Side chains at the interface of a minibinder and a MerR family regulator

We start with a 79-residue minibinder that lays its second and third helices along a largely nonpolar helical stretch of its target, a MerR family transcriptional regulator from Alphaproteobacteria. All the structures and binding outcomes here are computed predictions, not measurements.

The target sequence: MTREEFCSRLGIRSATLQLWTSEGWLLLDDTGSSSASLSEIDLARGQLIRHLGDEFGVNAEGIGIILDLLDQVHGLRSVLREVLQSSAARAER

The starting binder: SEDRRRFARYRTQALDAVRALGRRRRAGVPLDAPETKRLGRLTREGMRGMFDIAIETRDPELLLQAEAAMIEAFAVLLQ

Structure prediction before any mutation:
């Protein structure tokens, strides 16, 4: 979807989207001359950013930290599970 | 070990910084841009270093400590 469509569906101003992009909370593909395209995953991420600010009162630095942690959570937990399963298998032998 | 010492430094940096952010928020202190940005950078930098070392080493103790630090950071920032 376009930036305008994204803002409309999320109920935010274009300036708000520009701020989120400058903070690195949303990654827009601006390579290759001009077309940036936003996905349904981007829309869900935008809804989370709104909830953190509007409902939980989290400031901009906190939102950035939370998004960074969420982006890493599955990778960290996947490695942890693999390592713990390997340790448990060795202990049973 | 060298990896465990590096991990511990990143963990201390991240947790001290995020706890400071949480204390200032709970006290109702307005966040000044330079101090808030500094604490945010320290938190992100510490979390990143901690996670990178835990993942690269595959050390179960470091992986568990990294997960616990992440959970504490969520709790602090959401409360």
């Amino acid at each position: 979807m376009t930036r305008e469509e994204f803002c409309s569906r999320l109920g935010i101003r274009s300036a708000t989207l520009q701020l989120w992009t400058s903070e690195g909370w949303l990654l827009l593909d601006d390579t290759g001359s001009s077309s940036a395209s936003l996905s349904e995953i981007d829309l869900a991420r935008g809804q989370l950013i709104r909830h953190l600010g509007d409902e939980f009162g989290v400031n901009a630095e906190g939102i950035g930290i939370i998004l960074d942690l969420l982006d890493q959570v599955h990778g960290l937990r996947s490695v942890l599970r693999e390592v713990l399963q390997s340790s448990a298998a060795r202990a049973e032998r | 070990s060298e990896d465990r010492r590096r991990f511990a430094r990143y963990r201390t940096q991240a947790l001290d910084a995020v706890r400071a952010l949480g204390r200032r928020r709970r006290a109702g202190v307005p966040l000044d841009a330079p101090e808030t940005k500094r604490l945010g950078r320290l938190t992100r930098e510490g979390m990143r270093g901690m996670f990178d070392i835990a993942i690269e080493t595959r050390d179960p103790e470091l992986l568990l400590q990294a997960e616990a630090a992440m959970i504490e950071a969520f709790a602090v920032l959401l409360q």

The two binder helices cover a strip running from target Ile65 through Leu69 and Leu76 to Val83, with salt bridges to target Asp68, Arg77 and Glu82 along the way. At one end, the binder's first helix and the loop after it meet the target's turn from Phe56 to Asn59. Each mutant is made from, and compared with, the best design so far, which we call the template.

The first mutant, p.Glu67Ile in helix 3, has weaker predicted binding. Binder Glu67 forms a salt bridge with target Arg77, which uncharged isoleucine cannot do. The mutant has no reliable placement on the target, so this explanation is an inference from the template.

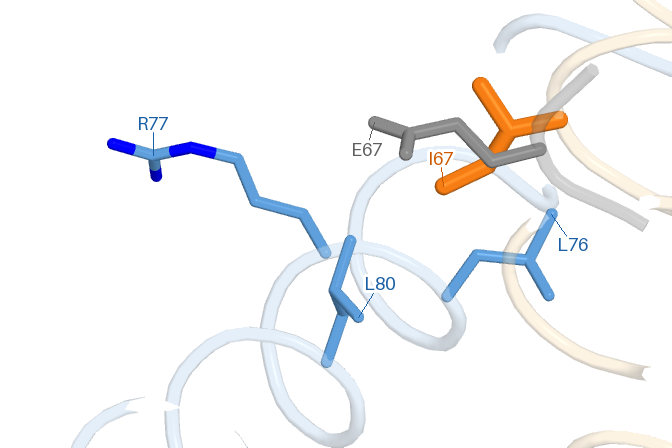
The p.Glu67Ile site with target Leu76, Arg77 and Leu80, showing the old side chain in gray, the new one in orange and target residues in blue. Each close-up shows one of several predicted models, with close polar atoms joined by dashes; some don't hold up in repeat predictions, and the text doesn't count them.

At the same position, p.Glu67Tyr also ranks worse. Tyrosine can form hydrogen bonds, but it offers target Arg77 no negative charge. Where its ring would settle is uncertain.

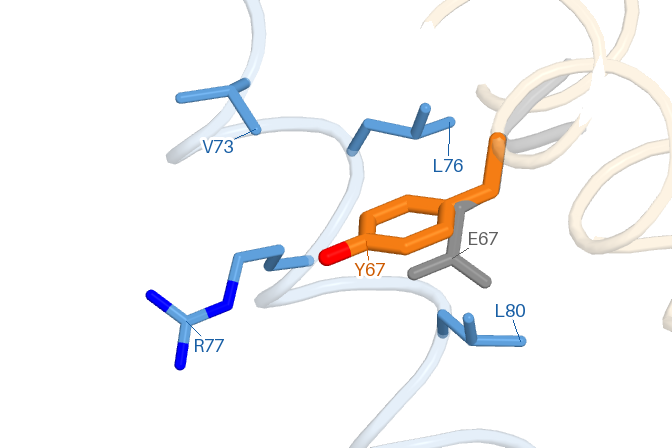
The p.Glu67Tyr substitution beside target Val73, Leu76, Arg77 and Leu80.

One turn along helix 3, p.Met70Lys makes predicted affinity fall sharply. Binder Met70 rests against target Leu69 and Val73, in the middle of the interface. The new contacts are unresolved, but lysine would probably bury a charge among nonpolar side chains.

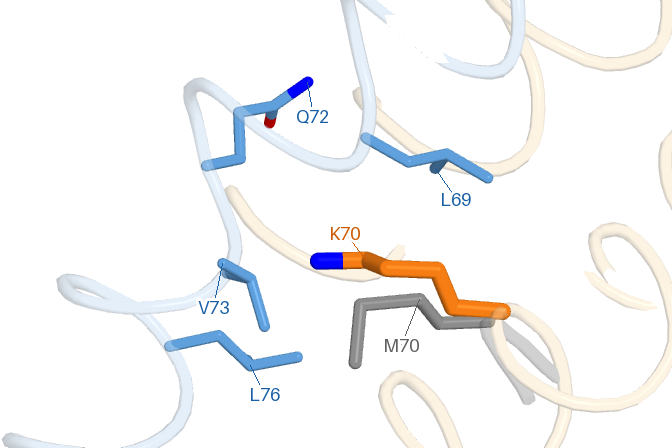
The p.Met70Lys mutant laid onto the template's pose, with target Leu69, Gln72, Val73 and Leu76.

With p.Glu67Gly, predicted affinity decreases, and no dependable complex emerges. Glycine may loosen the helix, but all three replacements remove the charge facing target Arg77, which is the simplest shared explanation.

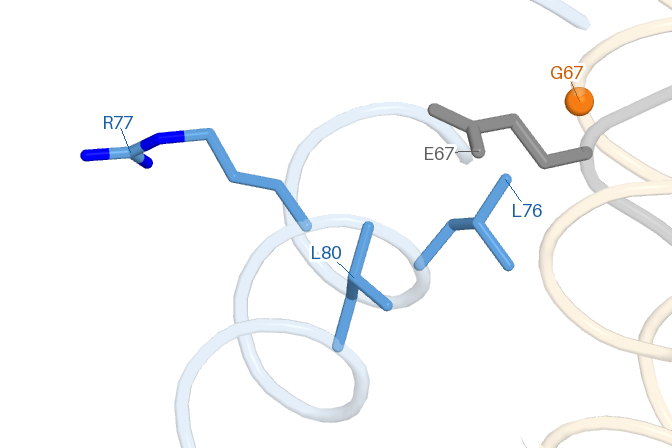
The p.Glu67Gly site near target Leu76, Arg77 and Leu80.

In helix 2, p.Thr43Trp ranks far worse. The binder's small threonine sits against target Ile65, and a bulky indole may not fit there, although the mutant's arrangement is too uncertain to show a clash.

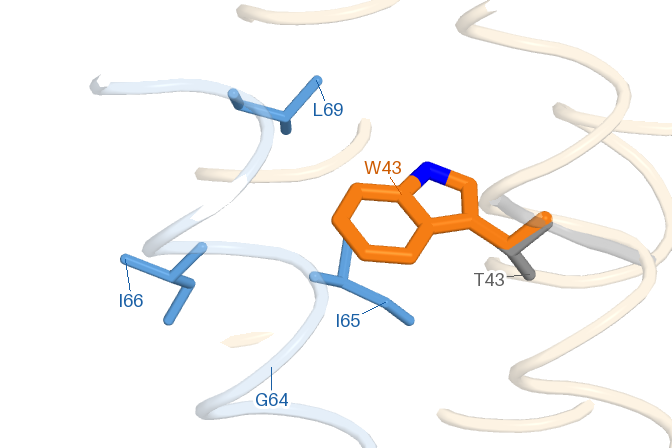
The p.Thr43Trp mutant overlaid on the template's pose, with target Gly64, Ile65, Ile66 and Leu69.

Predicted binding is also much weaker for p.Thr43Lys. Again we have no trustworthy complex, but a long, charged side chain seems a poor neighbour for target Ile65.

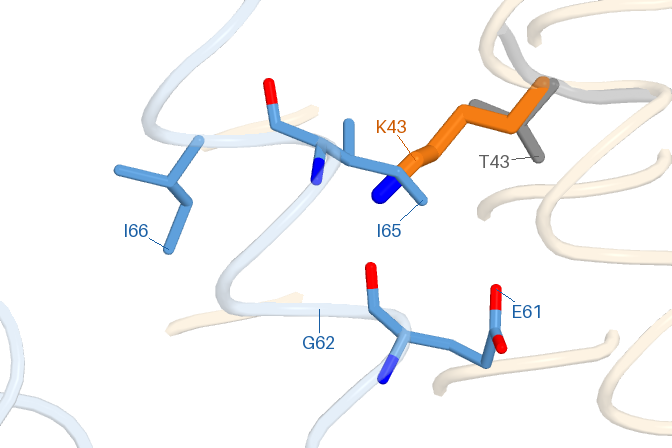
The p.Thr43Lys mutant placed in the template's pose, near target Glu61, Gly62, Ile65 and Ile66.

Next door, p.Arg44Phe brings a large decrease in predicted affinity. Binder Arg44 does two jobs, leaning on target Ile65 and pairing with target Asp68. Phenylalanine's position is unresolved, but it could supply only the nonpolar contact, which suggests that the salt bridge matters.

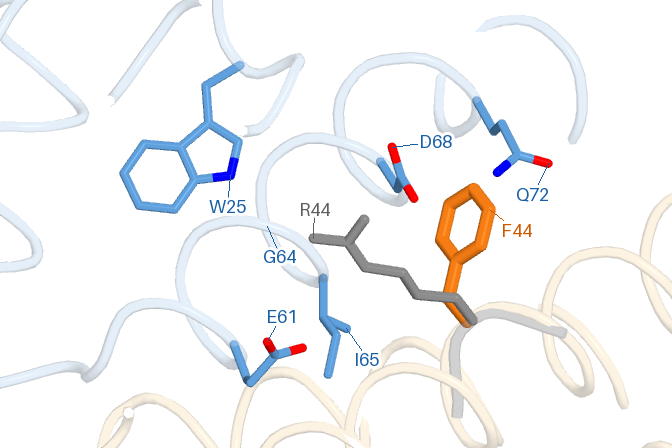
The p.Arg44Phe mutant laid onto the template's pose, with target residues including Ile65, Asp68 and Gln72.

Still in helix 2, p.Gly40Asn ranks worse. Binder Gly40 only grazes target Glu61 and Ile65. Having no side chain may let the helices approach closely, though the mutant cannot be placed well enough to confirm crowding.

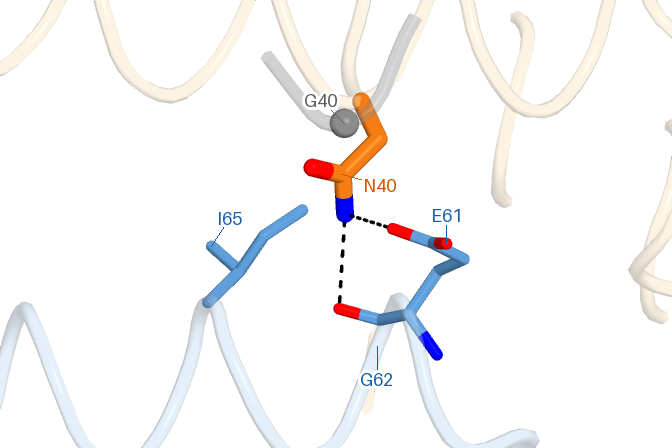
The p.Gly40Asn substitution facing target Glu61, Gly62 and Ile65.

For p.Leu63Arg in helix 3, predicted binding is far weaker. The leucine nestles among target Val79, Leu80 and Val83. Arginine's contacts are unclear, but those side chains offer nothing to compensate for taking its charge out of water.

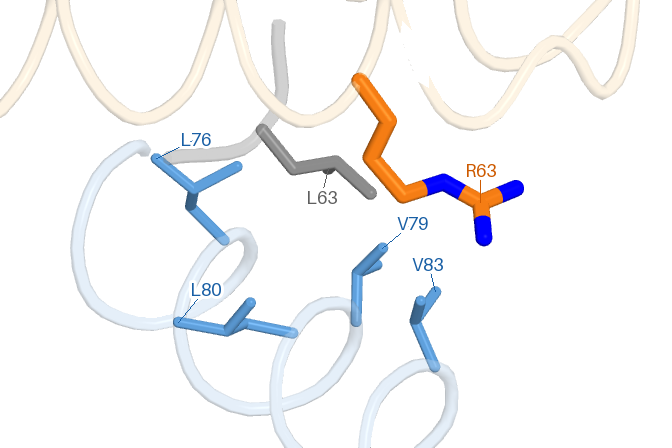
The p.Leu63Arg site with target Leu76, Val79, Leu80 and Val83.

The helix 2 substitution p.Thr36His leaves predicted affinity about the same. Threonine touches target Glu61, whereas histidine donates or accepts a hydrogen bond at target Asn59. One contact apparently offsets the other, and the template keeps its threonine.

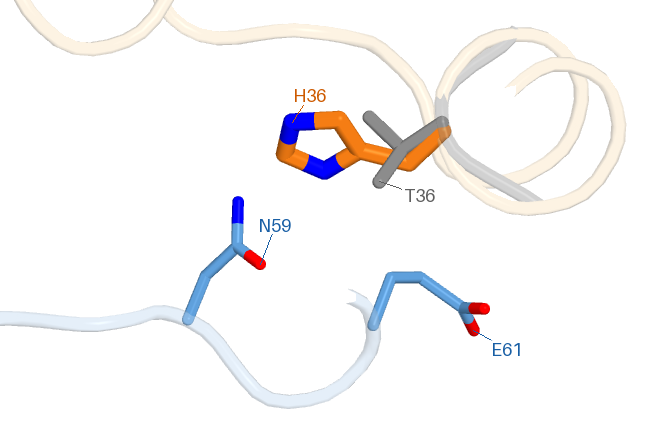
The p.Thr36His substitution beside target Asn59 and Glu61.

Back at binder position 43, p.Thr43Ile weakens predicted binding, though less than tryptophan or lysine does. Isoleucine might seem a natural partner for target Ile65, yet no reliable arrangement results. All three replacements are larger than threonine and lack its hydroxyl, so either feature could matter.

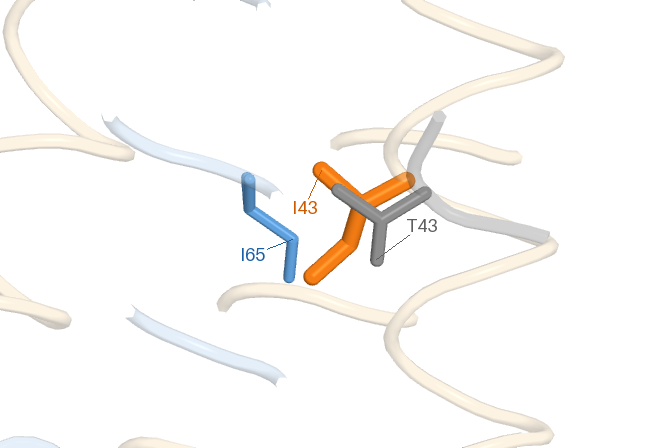
The p.Thr43Ile substitution next to target Ile65.

Near the end of helix 3, p.Leu77Asp ranks far worse. Binder Leu77 covers target Gly62, Ile65 and Ile66. The mutant's geometry is uncertain, but aspartate presumably removes that cover and brings an unpaired charge to a greasy patch.

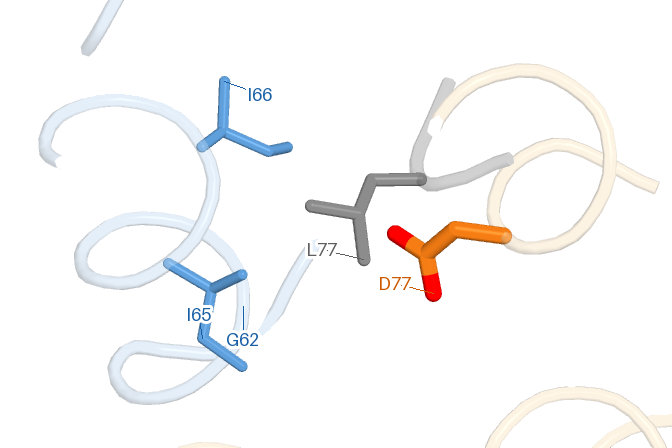
The p.Leu77Asp site with target Gly62, Ile65 and Ile66.

In the loop before helix 3, p.Arg58Asp makes predicted affinity fall steeply. The arginine contacts target Val79 and forms a salt bridge with target Glu82. Aspartate is shorter and would probably repel that glutamate, though its own contacts cannot be assigned.

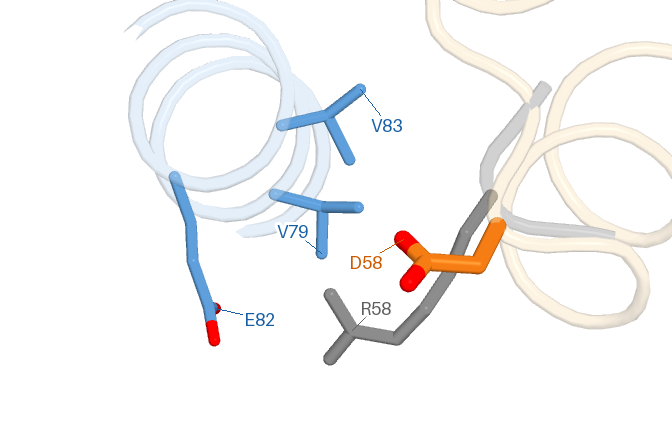
The p.Arg58Asp mutant overlaid on the template's pose, with target Val79, Glu82 and Val83.

With p.Leu78Trp in helix 3, predicted binding is weaker. Leucine fits against target Phe56 and Ile66. Tryptophan is also hydrophobic, so size or shape is the likelier problem, but there is no dependable structure to check.

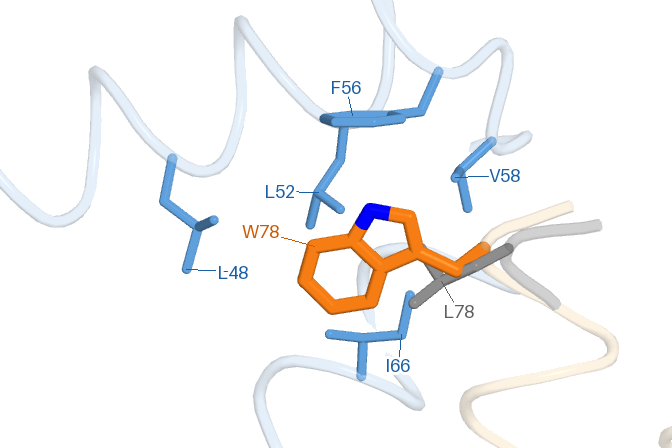
The p.Leu78Trp substitution among target Leu48, Leu52, Phe56, Val58 and Ile66.

In helix 1, p.Arg25Gln makes predicted binding much stronger. Arginine forms a hydrogen bond to the backbone of target Phe56. Glutamine bonds instead to the backbone of target Asn59 and lies against both Val58 and Asn59. Elsewhere, binder Leu21 gains contact with target Glu61, and binder Glu67 now also rests against target Arg77. The shorter, neutral amide may suit this loop and let the binder seat more closely. This mutant becomes the template.

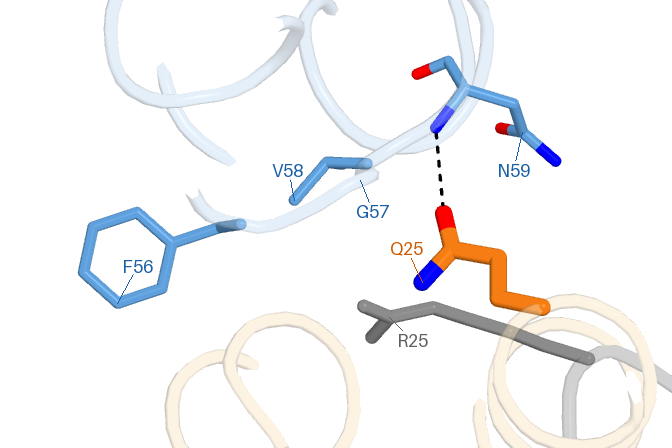
The p.Arg25Gln site with target Phe56, Gly57, Val58 and Asn59.

From that template, p.Gln25His ranks far worse. Histidine bonds to the backbone of target Gly57, giving up glutamine's contacts with Val58 and Asn59, and binder Leu21 loses target Glu61. All three residues tried here reach the target's backbone, so what seems to count is where the bond forms and what packing comes with it. Gln25 stays.

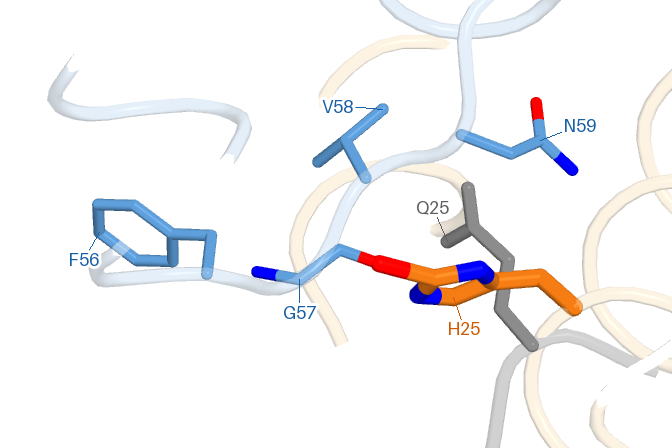
The p.Gln25His site with target Phe56, Gly57, Val58 and Asn59.

In the loop after helix 1, p.Leu31Ala increases predicted affinity. Binder Leu31 touches target Asn59 in the starting design, but has no consistent partner in the current template. Alanine tucks against target Asn59 and Ala60, perhaps because a methyl group permits a closer approach. The substitution joins Gln25 in the template.

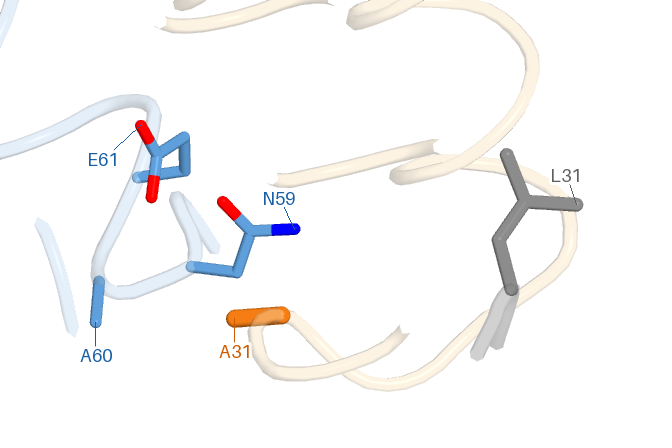
The p.Leu31Ala site, with the old binder laid onto the new pose, beside target Asn59, Ala60 and Glu61.

With p.Phe74Ile in helix 3, predicted affinity rises. Both side chains touch target Ile66, Leu69 and Leu70, and the differences appear around them. Binder Met70 gains target Gln72 and Leu76, binder Phe51 trades target Leu69 for Gly75, and binder Leu77 loses target Gly62. The smaller side chain may let the helices settle together, although these mixed changes do not establish a cause. This substitution is kept too.

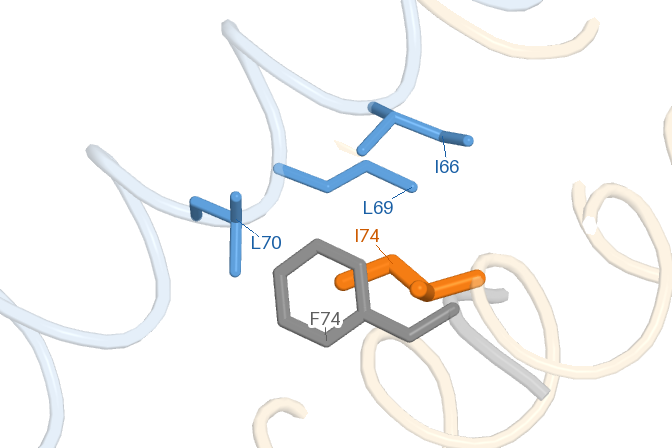
The p.Phe74Ile substitution against target Ile66, Leu69 and Leu70.

The best design overall is p.Arg25Gln + p.Leu31Ala + p.Phe74Ile, which ranks far better than the start and has a confidently predicted interface.

Its sequence: SEDRRRFARYRTQALDAVRALGRRQRAGVPADAPETKRLGRLTREGMRGMFDIAIETRDPELLLQAEAAMIEAIAVLLQ

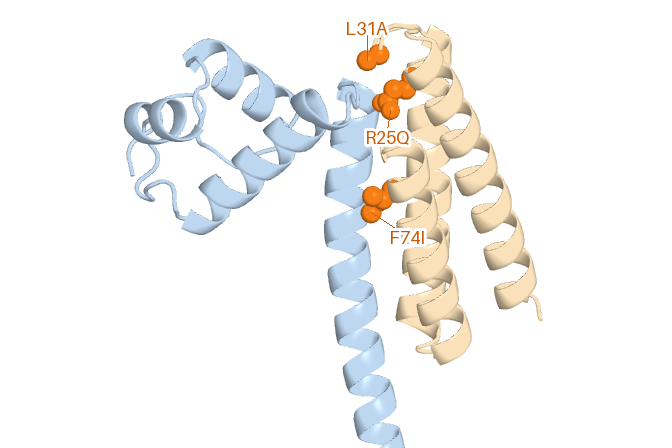
The whole final complex, with the target in pale blue, the binder in pale orange and the side chains that differ from the start as orange spheres.

So what does this target want? The predictions favor a nonpolar face along its helix, carried by binder Leu63, Met70, Ile74, Leu77 and Leu78, with further contacts from Met47, Phe51 and Ile55, which are not varied here. Around that face they favor complementary charges: binder Arg44 for target Asp68, binder Arg58 for target Glu82, and binder Glu67 for target Arg77. At the target's loop, they favor glutamine at binder position 25, bonding to the backbone of target Asn59, and a small alanine at binder position 31.

On the binder, the predictions argue against charges in the nonpolar face, against removing the salt-bridge partners, and against added bulk at Gly40, Thr43 or Leu78. They favor moderately sized side chains that fit closely, with charges placed where the target can pair with them.